User: The target is LYR motif-containing protein 5 from Wallemia ichthyophaga, possibly one domain of it: MTNQNQRHAAIRLYKELHRIGRDYPNPRYEFHHKLRGMFENPQQISDKLKFLEYIKKETLSLISLAKYREMKRRYGSS
The starting binder is an antibody Fv, a heavy chain (HC) and a light chain (LC): VH: QVQLQQPGAEVVKPGASVRLSCKASGYTFTGYFMNWVKQRPGQGLEWIGNILPQIDAVNHNEKFKSKATLTADTSSSTAYMQLSSLTSDDSAVYYCARISGPFFDDTYWGQGTTLTVSS VL: DVQMTQSPASLSVSVGETVTITCRASENVGLAVAWYQQKQGKSPQLLVYAAFMLAAGVPSRFSGSGSGTQYSLKINSLQSEDFGSYYCQHMRLPSGTFGSGTKLEIK
What does the site look like, and how does the starting design sit on it?

Advisor: Every structure and every binding effect here is a model's computation, not a measurement. Numbering simply runs along each chain, so it won't match antibody schemes.

The site is mostly helical. Its middle is greasy and aromatic, with target Tyr29, Phe31, Leu35, Met38, Phe51, Ile55 and Leu62. Around that lie charged and polar residues: Lys34, Asp47, Lys48, Lys50, Glu58 and Arg69, plus Asn41 and Gln43 in a loop.

In the starting model, the third HC loop fills the middle. HC Phe103 nestles among Tyr29, Lys34, Leu35, Met38, Phe51 and Ile55, HC Pro102 rests on Tyr24, Tyr29, Phe31 and Leu62, and HC Asp105 forms a salt bridge with Lys34. The LC covers the side around Asp47 and Phe51.

User: Start with the LC. What does Leu31Thr/Met91Val do? Position 31 is in the first loop, 91 in the third.

Advisor: Predicted binding is weaker, so the running best stays as it is. Leu31 touches target Gln43, Asp47 and Phe51; Thr31 keeps only Asp47. At 91, a backbone hydrogen bond to Tyr54 disappears. Thr is smaller and more polar than Leu, which probably costs contact with Phe51, but the two edits aren't separated.

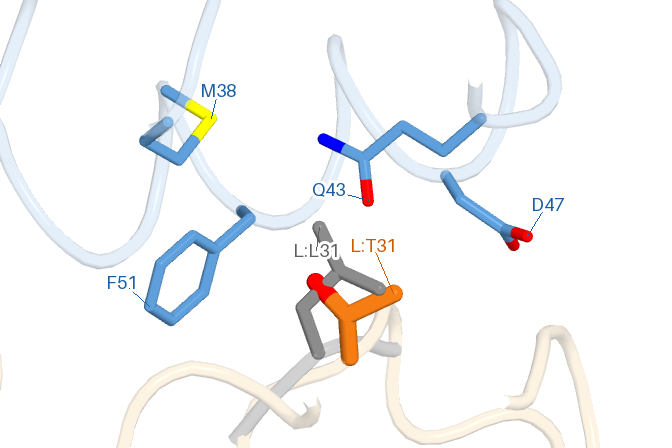
LC Leu31Thr beside target Met38, Gln43, Asp47 and Phe51, with the old side chain gray, the new one orange and the target blue. Throughout, dashed lines are the polar contacts of just the one model drawn; a bond that most other predictions lack is treated as absent in the text.

User: And HC Phe104Trp, in the third loop?

Advisor: This variant ranks worse in the prediction. Phe104 lies against target Tyr54 and Glu58, whereas Trp104 only grazes Tyr29 and Tyr54. Nearby, HC Pro102 loses Leu62, and LC Met53 loses Gly37 and Met38. The larger Trp may be disturbing its neighbors in this background. Phe104 stays.

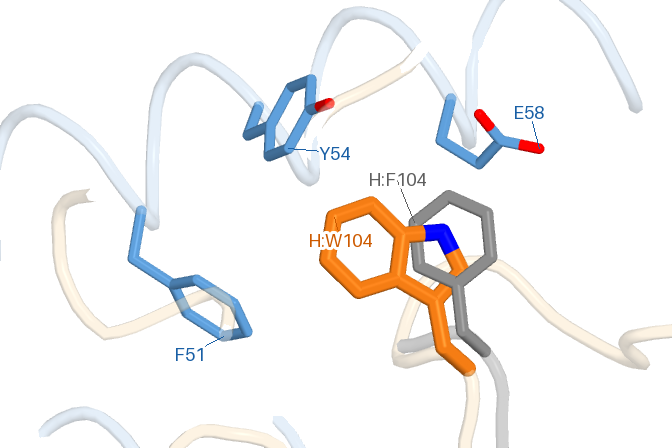
HC Phe104Trp beside target Phe51, Tyr54 and Glu58.

User: Now four together: HC Tyr32Arg/Pro102Leu/Asp105Leu with LC Leu31Trp.

Advisor: That is computed to be strongly unfavorable, and the running best is unchanged. The model can't settle on a pose, so there are no new contacts to read. What is at stake is clear: Pro102's contacts around Tyr29 and Phe31, Leu31's place near Phe51, and Asp105's salt bridge with target Lys34. An uncharged Leu105 cannot make that salt bridge, a likely part of the loss, though no single edit can be blamed.

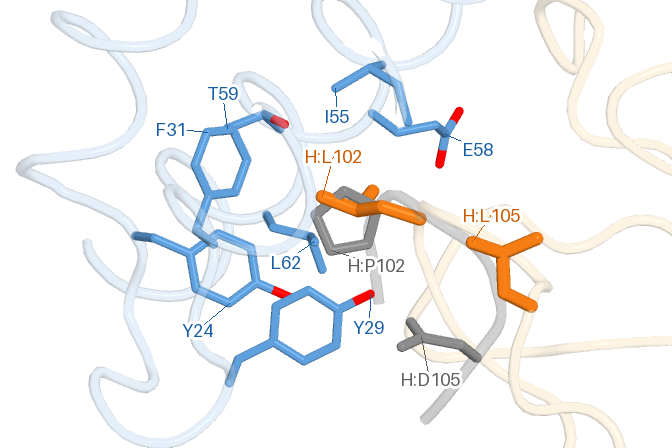
HC Pro102Leu and Asp105Leu beside target Tyr24, Tyr29, Phe31, Ile55, Glu58, Thr59 and Leu62.

User: What about two neighbors in the third HC loop, Phe103Trp/Phe104Glu?

Advisor: The pair falls far behind in the prediction and is not kept. Phe103 is the most buried-looking contact in the design, and its backbone also hydrogen-bonds to target Tyr29. Phe104 sits by Tyr54 and Glu58. No reliable pose emerges for the variant. A negative Glu104 near the target's own Glu58 would plausibly be repelled, but the share owed to Trp103 is unknown.

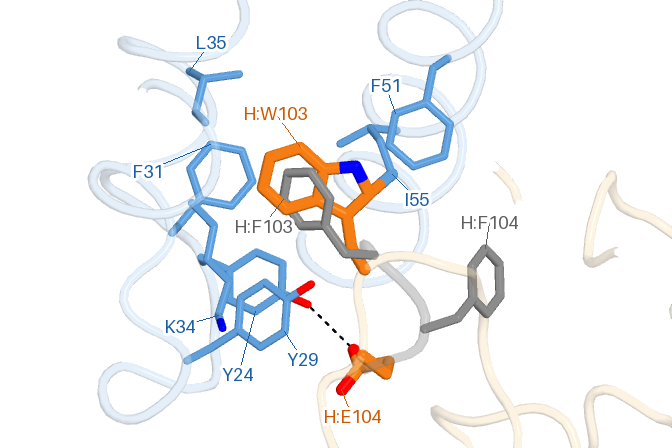
HC Phe103Trp and Phe104Glu beside target Tyr24, Tyr29, Phe31, Lys34, Leu35, Phe51 and Ile55.

User: Next, HC Gly31Trp/Phe104Asn with LC Asn28Tyr/Met53Lys.

Advisor: Predicted binding is about level, so the running best stands. Trp31 now lies on target Arg69, which Gly31 only brushes, though HC Thr28 lets go of that same Arg69. LC Tyr28 keeps Lys50 and adds a hydrogen bond to Asp47. Against that, Asn104 has only a loose touch on Tyr54, and LC Lys53 keeps Gly37 but not Met38. Gains and losses may simply cancel.

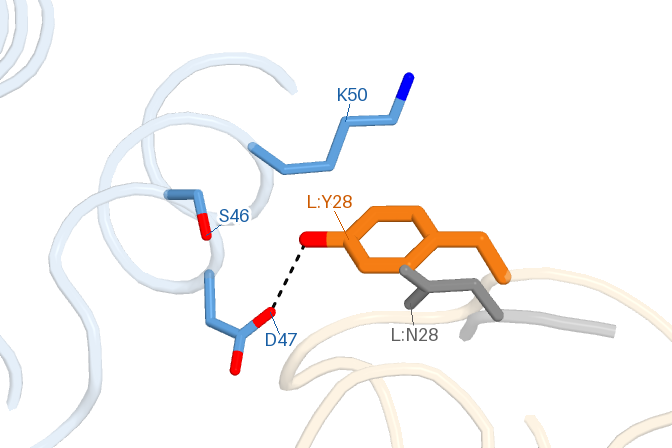
LC Asn28Tyr beside target Ser46, Asp47 and Lys50.

User: Then HC Phe103Met with LC Asn28Asp/Leu31Glu/Arg92Met?

Advisor: Much weaker predicted binding, and nothing is carried forward. Again the model offers no dependable pose. The edits touch the central Phe103, LC Asn28 on target Lys50, LC Leu31 by Asp47 and Phe51, and LC Arg92 on Tyr54. Glu31 would bring a negative charge toward negative Asp47, one plausible cost among four changes.

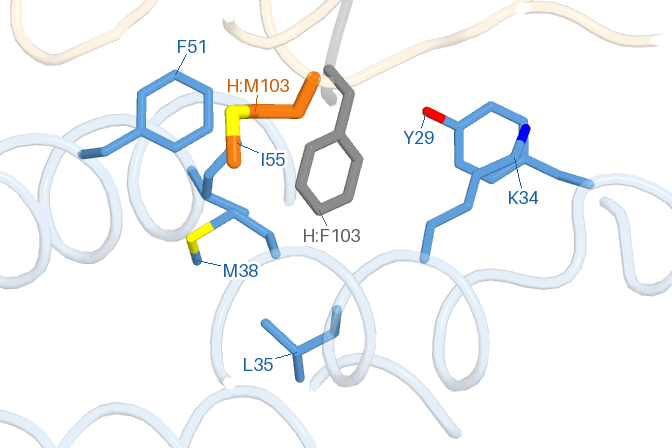
HC Phe103Met, laid onto the earlier design's pose, beside target Tyr29, Lys34, Leu35, Met38, Phe51 and Ile55.

User: How does HC Asp105Ile with LC Leu31Ile fare?

Advisor: It is predicted to diminish binding severely, so both residues revert. Asp105 holds target Lys34 by a salt bridge and Tyr29 by a hydrogen bond. Ile has no charge to offer Lys34, which probably matters, but the pose is unreliable and the LC edit came along too.

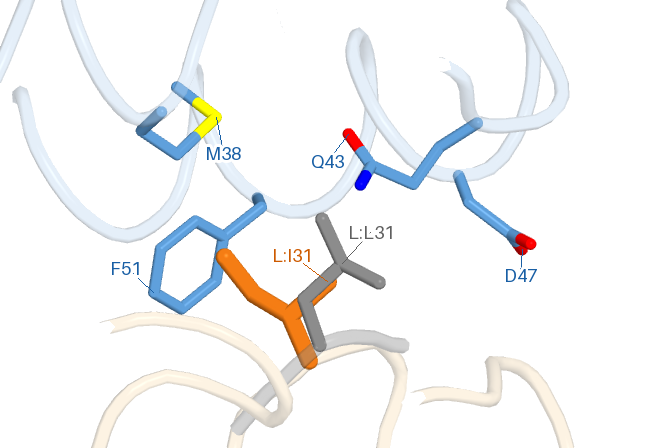
LC Leu31Ile, laid onto the earlier design's pose, beside target Met38, Gln43, Asp47 and Phe51.

User: LC Phe52Thr, in the second loop, on its own?

Advisor: This one comes out ahead in the prediction and becomes the running best. Phe52 leans on target Asn41 and Gln43, both polar. Thr52 gives up that contact for a hydrogen bond to Asn41. A small polar side chain likely suits this polar loop better than a greasy ring.

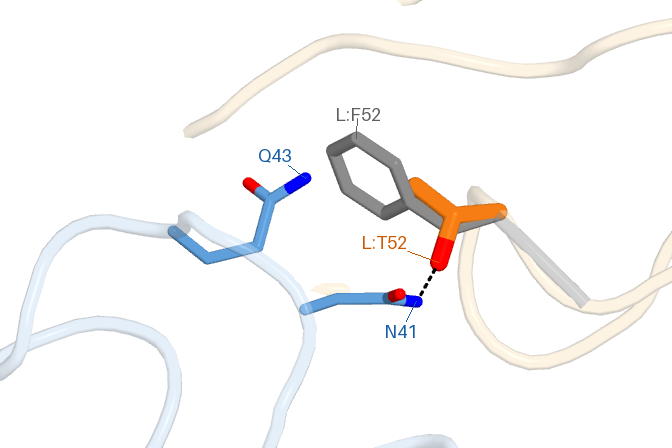
LC Phe52Thr beside target Asn41 and Gln43.

User: With Thr52 in place, what about HC Phe104Trp/Asp105Glu?

Advisor: The variant ranks far worse, and the running best keeps Phe104 and Asp105. Trp104 stays on target Tyr54 but leaves Glu58. Glu105 still bonds to Tyr29 and Lys34, yet no longer lies along Lys34. Around them, HC Phe103 loses Phe51 and LC Met53 loses Met38. Glu's extra length may push the loop out of place, though this pair alone can't show which edit is responsible.

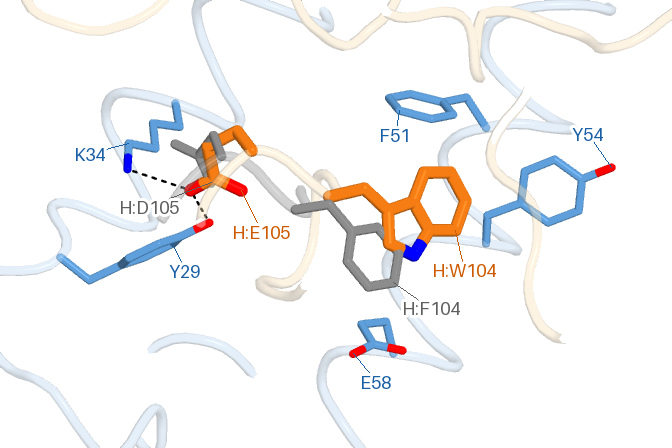
HC Asp105Glu and Phe104Trp beside target Tyr29, Lys34, Phe51, Tyr54 and Glu58.

User: HC Phe103Thr with LC Val29Tyr?

Advisor: Computed to be highly unfavorable; neither edit is kept. Phe103 reaches seven target residues, from Tyr29 and Phe31 to Phe51 and Ile55, while LC Val29 merely grazes Lys50. The model finds no trustworthy pose. Thr is too small to fill the space of a Phe ring, the likelier problem, but Tyr29 in the LC isn't ruled out.

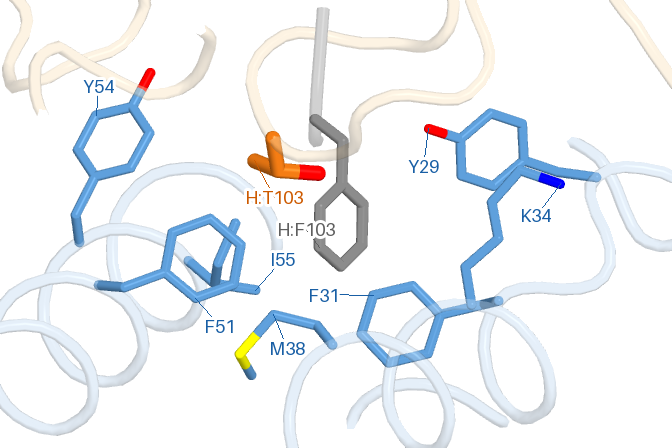
HC Phe103Thr beside target Tyr29, Phe31, Lys34, Met38, Phe51, Tyr54 and Ile55.

User: And HC Asp105Thr/Asp106Asn?

Advisor: Predicted binding drops sharply, and the running best holds. Asp105 has the salt bridge with target Lys34; Asp106 makes only slight contact with Tyr29. Both edits remove negative charge, and losing it beside Lys34 probably hurts. The variant's pose is too uncertain to say more.

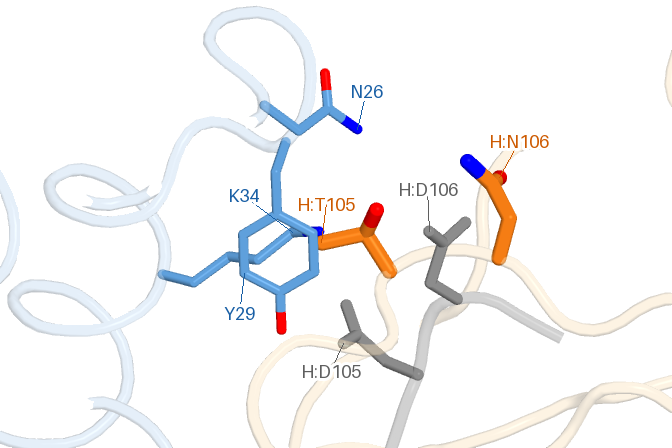
HC Asp105Thr and Asp106Asn, laid onto the earlier design's pose, beside target Asn26, Tyr29 and Lys34.

User: Four HC edits now: Leu52Tyr in the second loop, with Ser100Ala/Phe104Trp/Thr107Gln in the third.

Advisor: The set is predicted to boost binding, and all four edits join the running best. Tyr52 stays on target Leu65, as Leu52 did, and adds a hydrogen bond to Arg69. Trp104 touches Glu58 but not Tyr54. Positions 100 and 107 have no steady target contact before or after. The polar group on Tyr52 is a plausible source of the gain, but the set is not broken down, and Trp104 ranked worse when tried alone earlier.

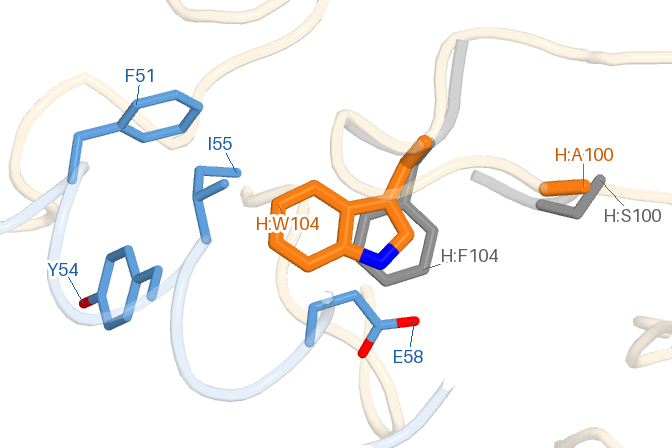
HC Phe104Trp and Ser100Ala beside target Phe51, Tyr54, Ile55 and Glu58.

User: From there, HC Pro102Leu with LC Gly30Ala?

Advisor: It comes out behind in the prediction, so Pro102 and Gly30 remain. Leu102 keeps target Tyr29 and Phe31 and reaches Leu35 and Ile55, but loses Tyr24, Thr59 and Leu62. HC Phe103 gains Met38 yet gives up both its backbone hydrogen bond and its packing on Tyr29. LC Ala30 settles on Lys50. Perhaps the bulkier Leu crowds Phe103 away from Tyr29.

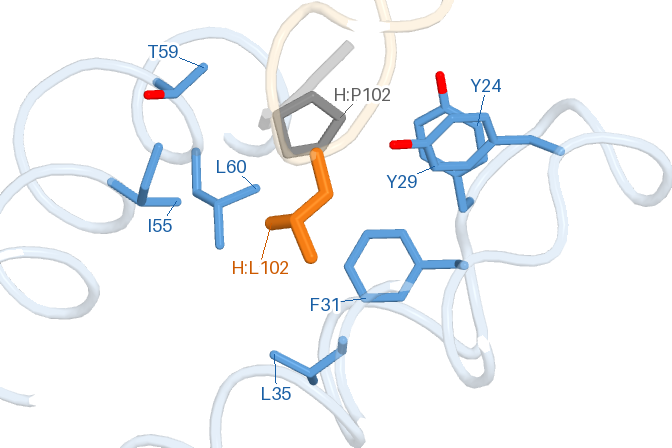
HC Pro102Leu beside target Tyr24, Tyr29, Phe31, Leu35, Ile55, Thr59 and Leu60.

User: HC Asp105Glu alone, then?

Advisor: Far weaker predicted binding, and this time no other edit shares the blame. Glu105 keeps its hydrogen bond to target Tyr29 and its salt bridge with Lys34, losing only the closer packing on Lys34. Elsewhere, LC Gly68 loses a backbone hydrogen bond to Asp47 and LC Arg92 leaves Tyr54. Glu carries the same charge but is longer, so fit may be the issue; the contacts don't fully explain so large a drop. Asp105 stays.

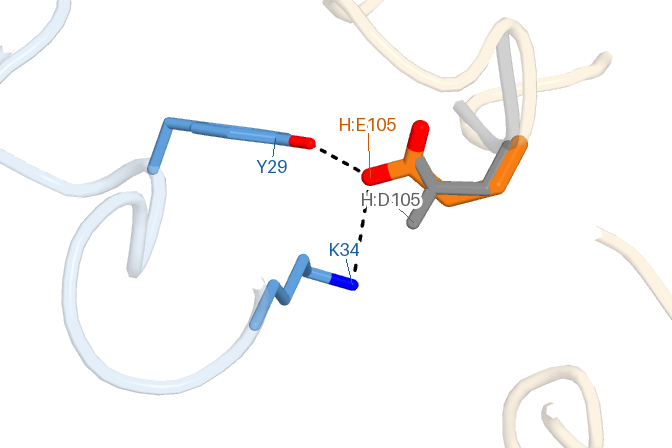
HC Asp105Glu beside target Tyr29 and Lys34.

User: LC Leu31Glu, also alone?

Advisor: Another large predicted loss, and Leu31 is retained. Leu31 lies against target Gln43, Asp47, Lys48 and Phe51. Glu31 gains a salt bridge with Lys48 but sits close to Asp47, which is also negative. That repulsion, on top of losing greasy contact with Phe51, probably outweighs the new bridge.

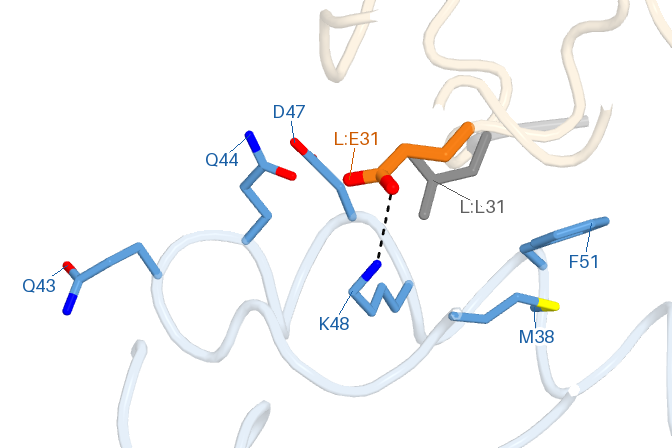
LC Leu31Glu beside target Met38, Gln43, Gln44, Asp47, Lys48 and Phe51.

User: What if HC Pro102 becomes Trp?

Advisor: The variant ranks far worse, so Pro102 stays. Pro102 touches target Tyr24, Tyr29, Phe31, Thr59 and Leu62; Trp102 touches only Ile55. The whole pose shifts, and HC Gln54 loses Tyr68 and Arg69. Trp is probably just too large for this spot.

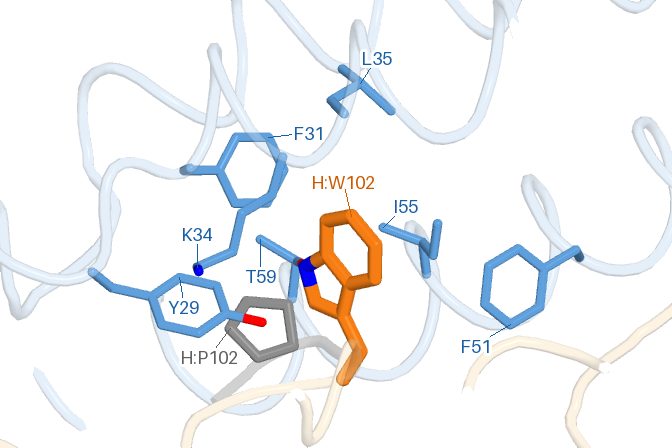
HC Pro102Trp beside target Tyr29, Phe31, Lys34, Leu35, Phe51, Ile55 and Thr59.

User: HC Gly31Ser, in the first loop?

Advisor: No real change is predicted, and the running best keeps Gly31. Ser31 gains a hydrogen bond to target Arg69, which Gly31 barely meets. Meanwhile LC Arg92 loses Tyr54. One may offset the other.

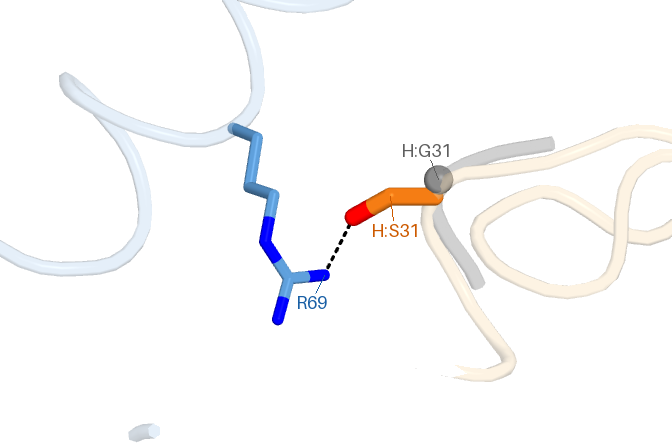
HC Gly31Ser beside target Arg69.

User: And HC Tyr32Asp with LC Leu93Pro?

Advisor: Predicted binding is stronger, so both edits are carried forward. Neither old residue has a steady target contact, nor does Asp32; Pro93 comes only loosely near target Glu58. HC Trp104 gains contact with Phe51. That may help, but the contacts don't really explain the result or divide it between the edits.

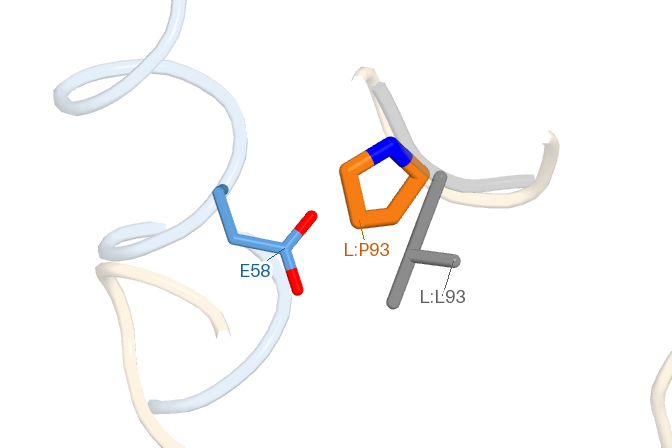
LC Leu93Pro beside target Glu58.

User: Where does that leave the design?

Advisor: This last running best is the overall best, predicted to bind far better than the start. It carries HC Tyr32Asp/Leu52Tyr/Ser100Ala/Phe104Trp/Thr107Gln and LC Phe52Thr/Leu93Pro: VH: QVQLQQPGAEVVKPGASVRLSCKASGYTFTGDFMNWVKQRPGQGLEWIGNIYPQIDAVNHNEKFKSKATLTADTSSSTAYMQLSSLTSDDSAVYYCARIAGPFWDDQYWGQGTTLTVSS VL: DVQMTQSPASLSVSVGETVTITCRASENVGLAVAWYQQKQGKSPQLLVYAATMLAAGVPSRFSGSGSGTQYSLKINSLQSEDFGSYYCQHMRPPSGTFGSGTKLEIK

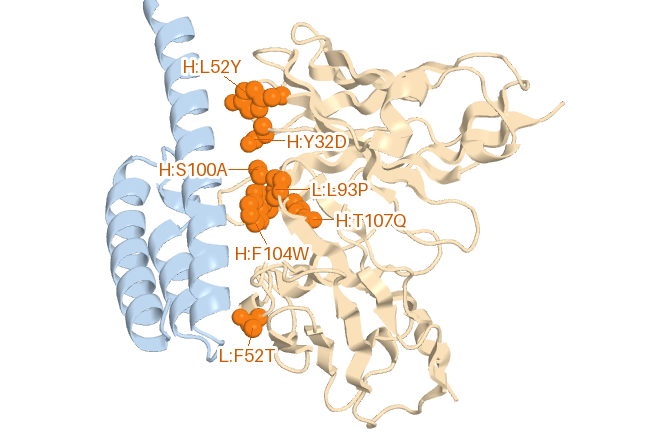
The whole final complex, target pale blue and binder pale orange, with the side chains that differ from the start as orange spheres.

User: So what does this target want from a binder?

Advisor: The predictions favor a third HC loop that fills the greasy middle and grips Lys34. Position 103 holds the center with Phe; Trp, Met and Thr all came with large predicted losses, though always beside other edits. Position 102 favors compact Pro. Trp alone fares far worse, and Leu falls behind in both combinations tried. Position 105 favors Asp specifically: Glu alone is costly despite its matching charge, and the uncharged replacements sit in variants that fail badly.

HC 104 depends on its surroundings. Trp falls behind alone but belongs to a set that comes out ahead, so an aromatic residue there is best judged together with its neighbors. Near Arg69, Tyr at HC 52 looks promising, though untested alone, while Ser at HC 31 adds a bond without predicted benefit.

On the LC, position 31 wants a greasy side chain of Leu's size beside Phe51. Avoid an acid there, next to Asp47; the other replacements also lose, but in company. Position 52 suits small, polar Thr facing Asn41.

Above all, an added bond doesn't guarantee a better predicted design if it disturbs the fit around it. Whether any of these designs truly binds remains unknown.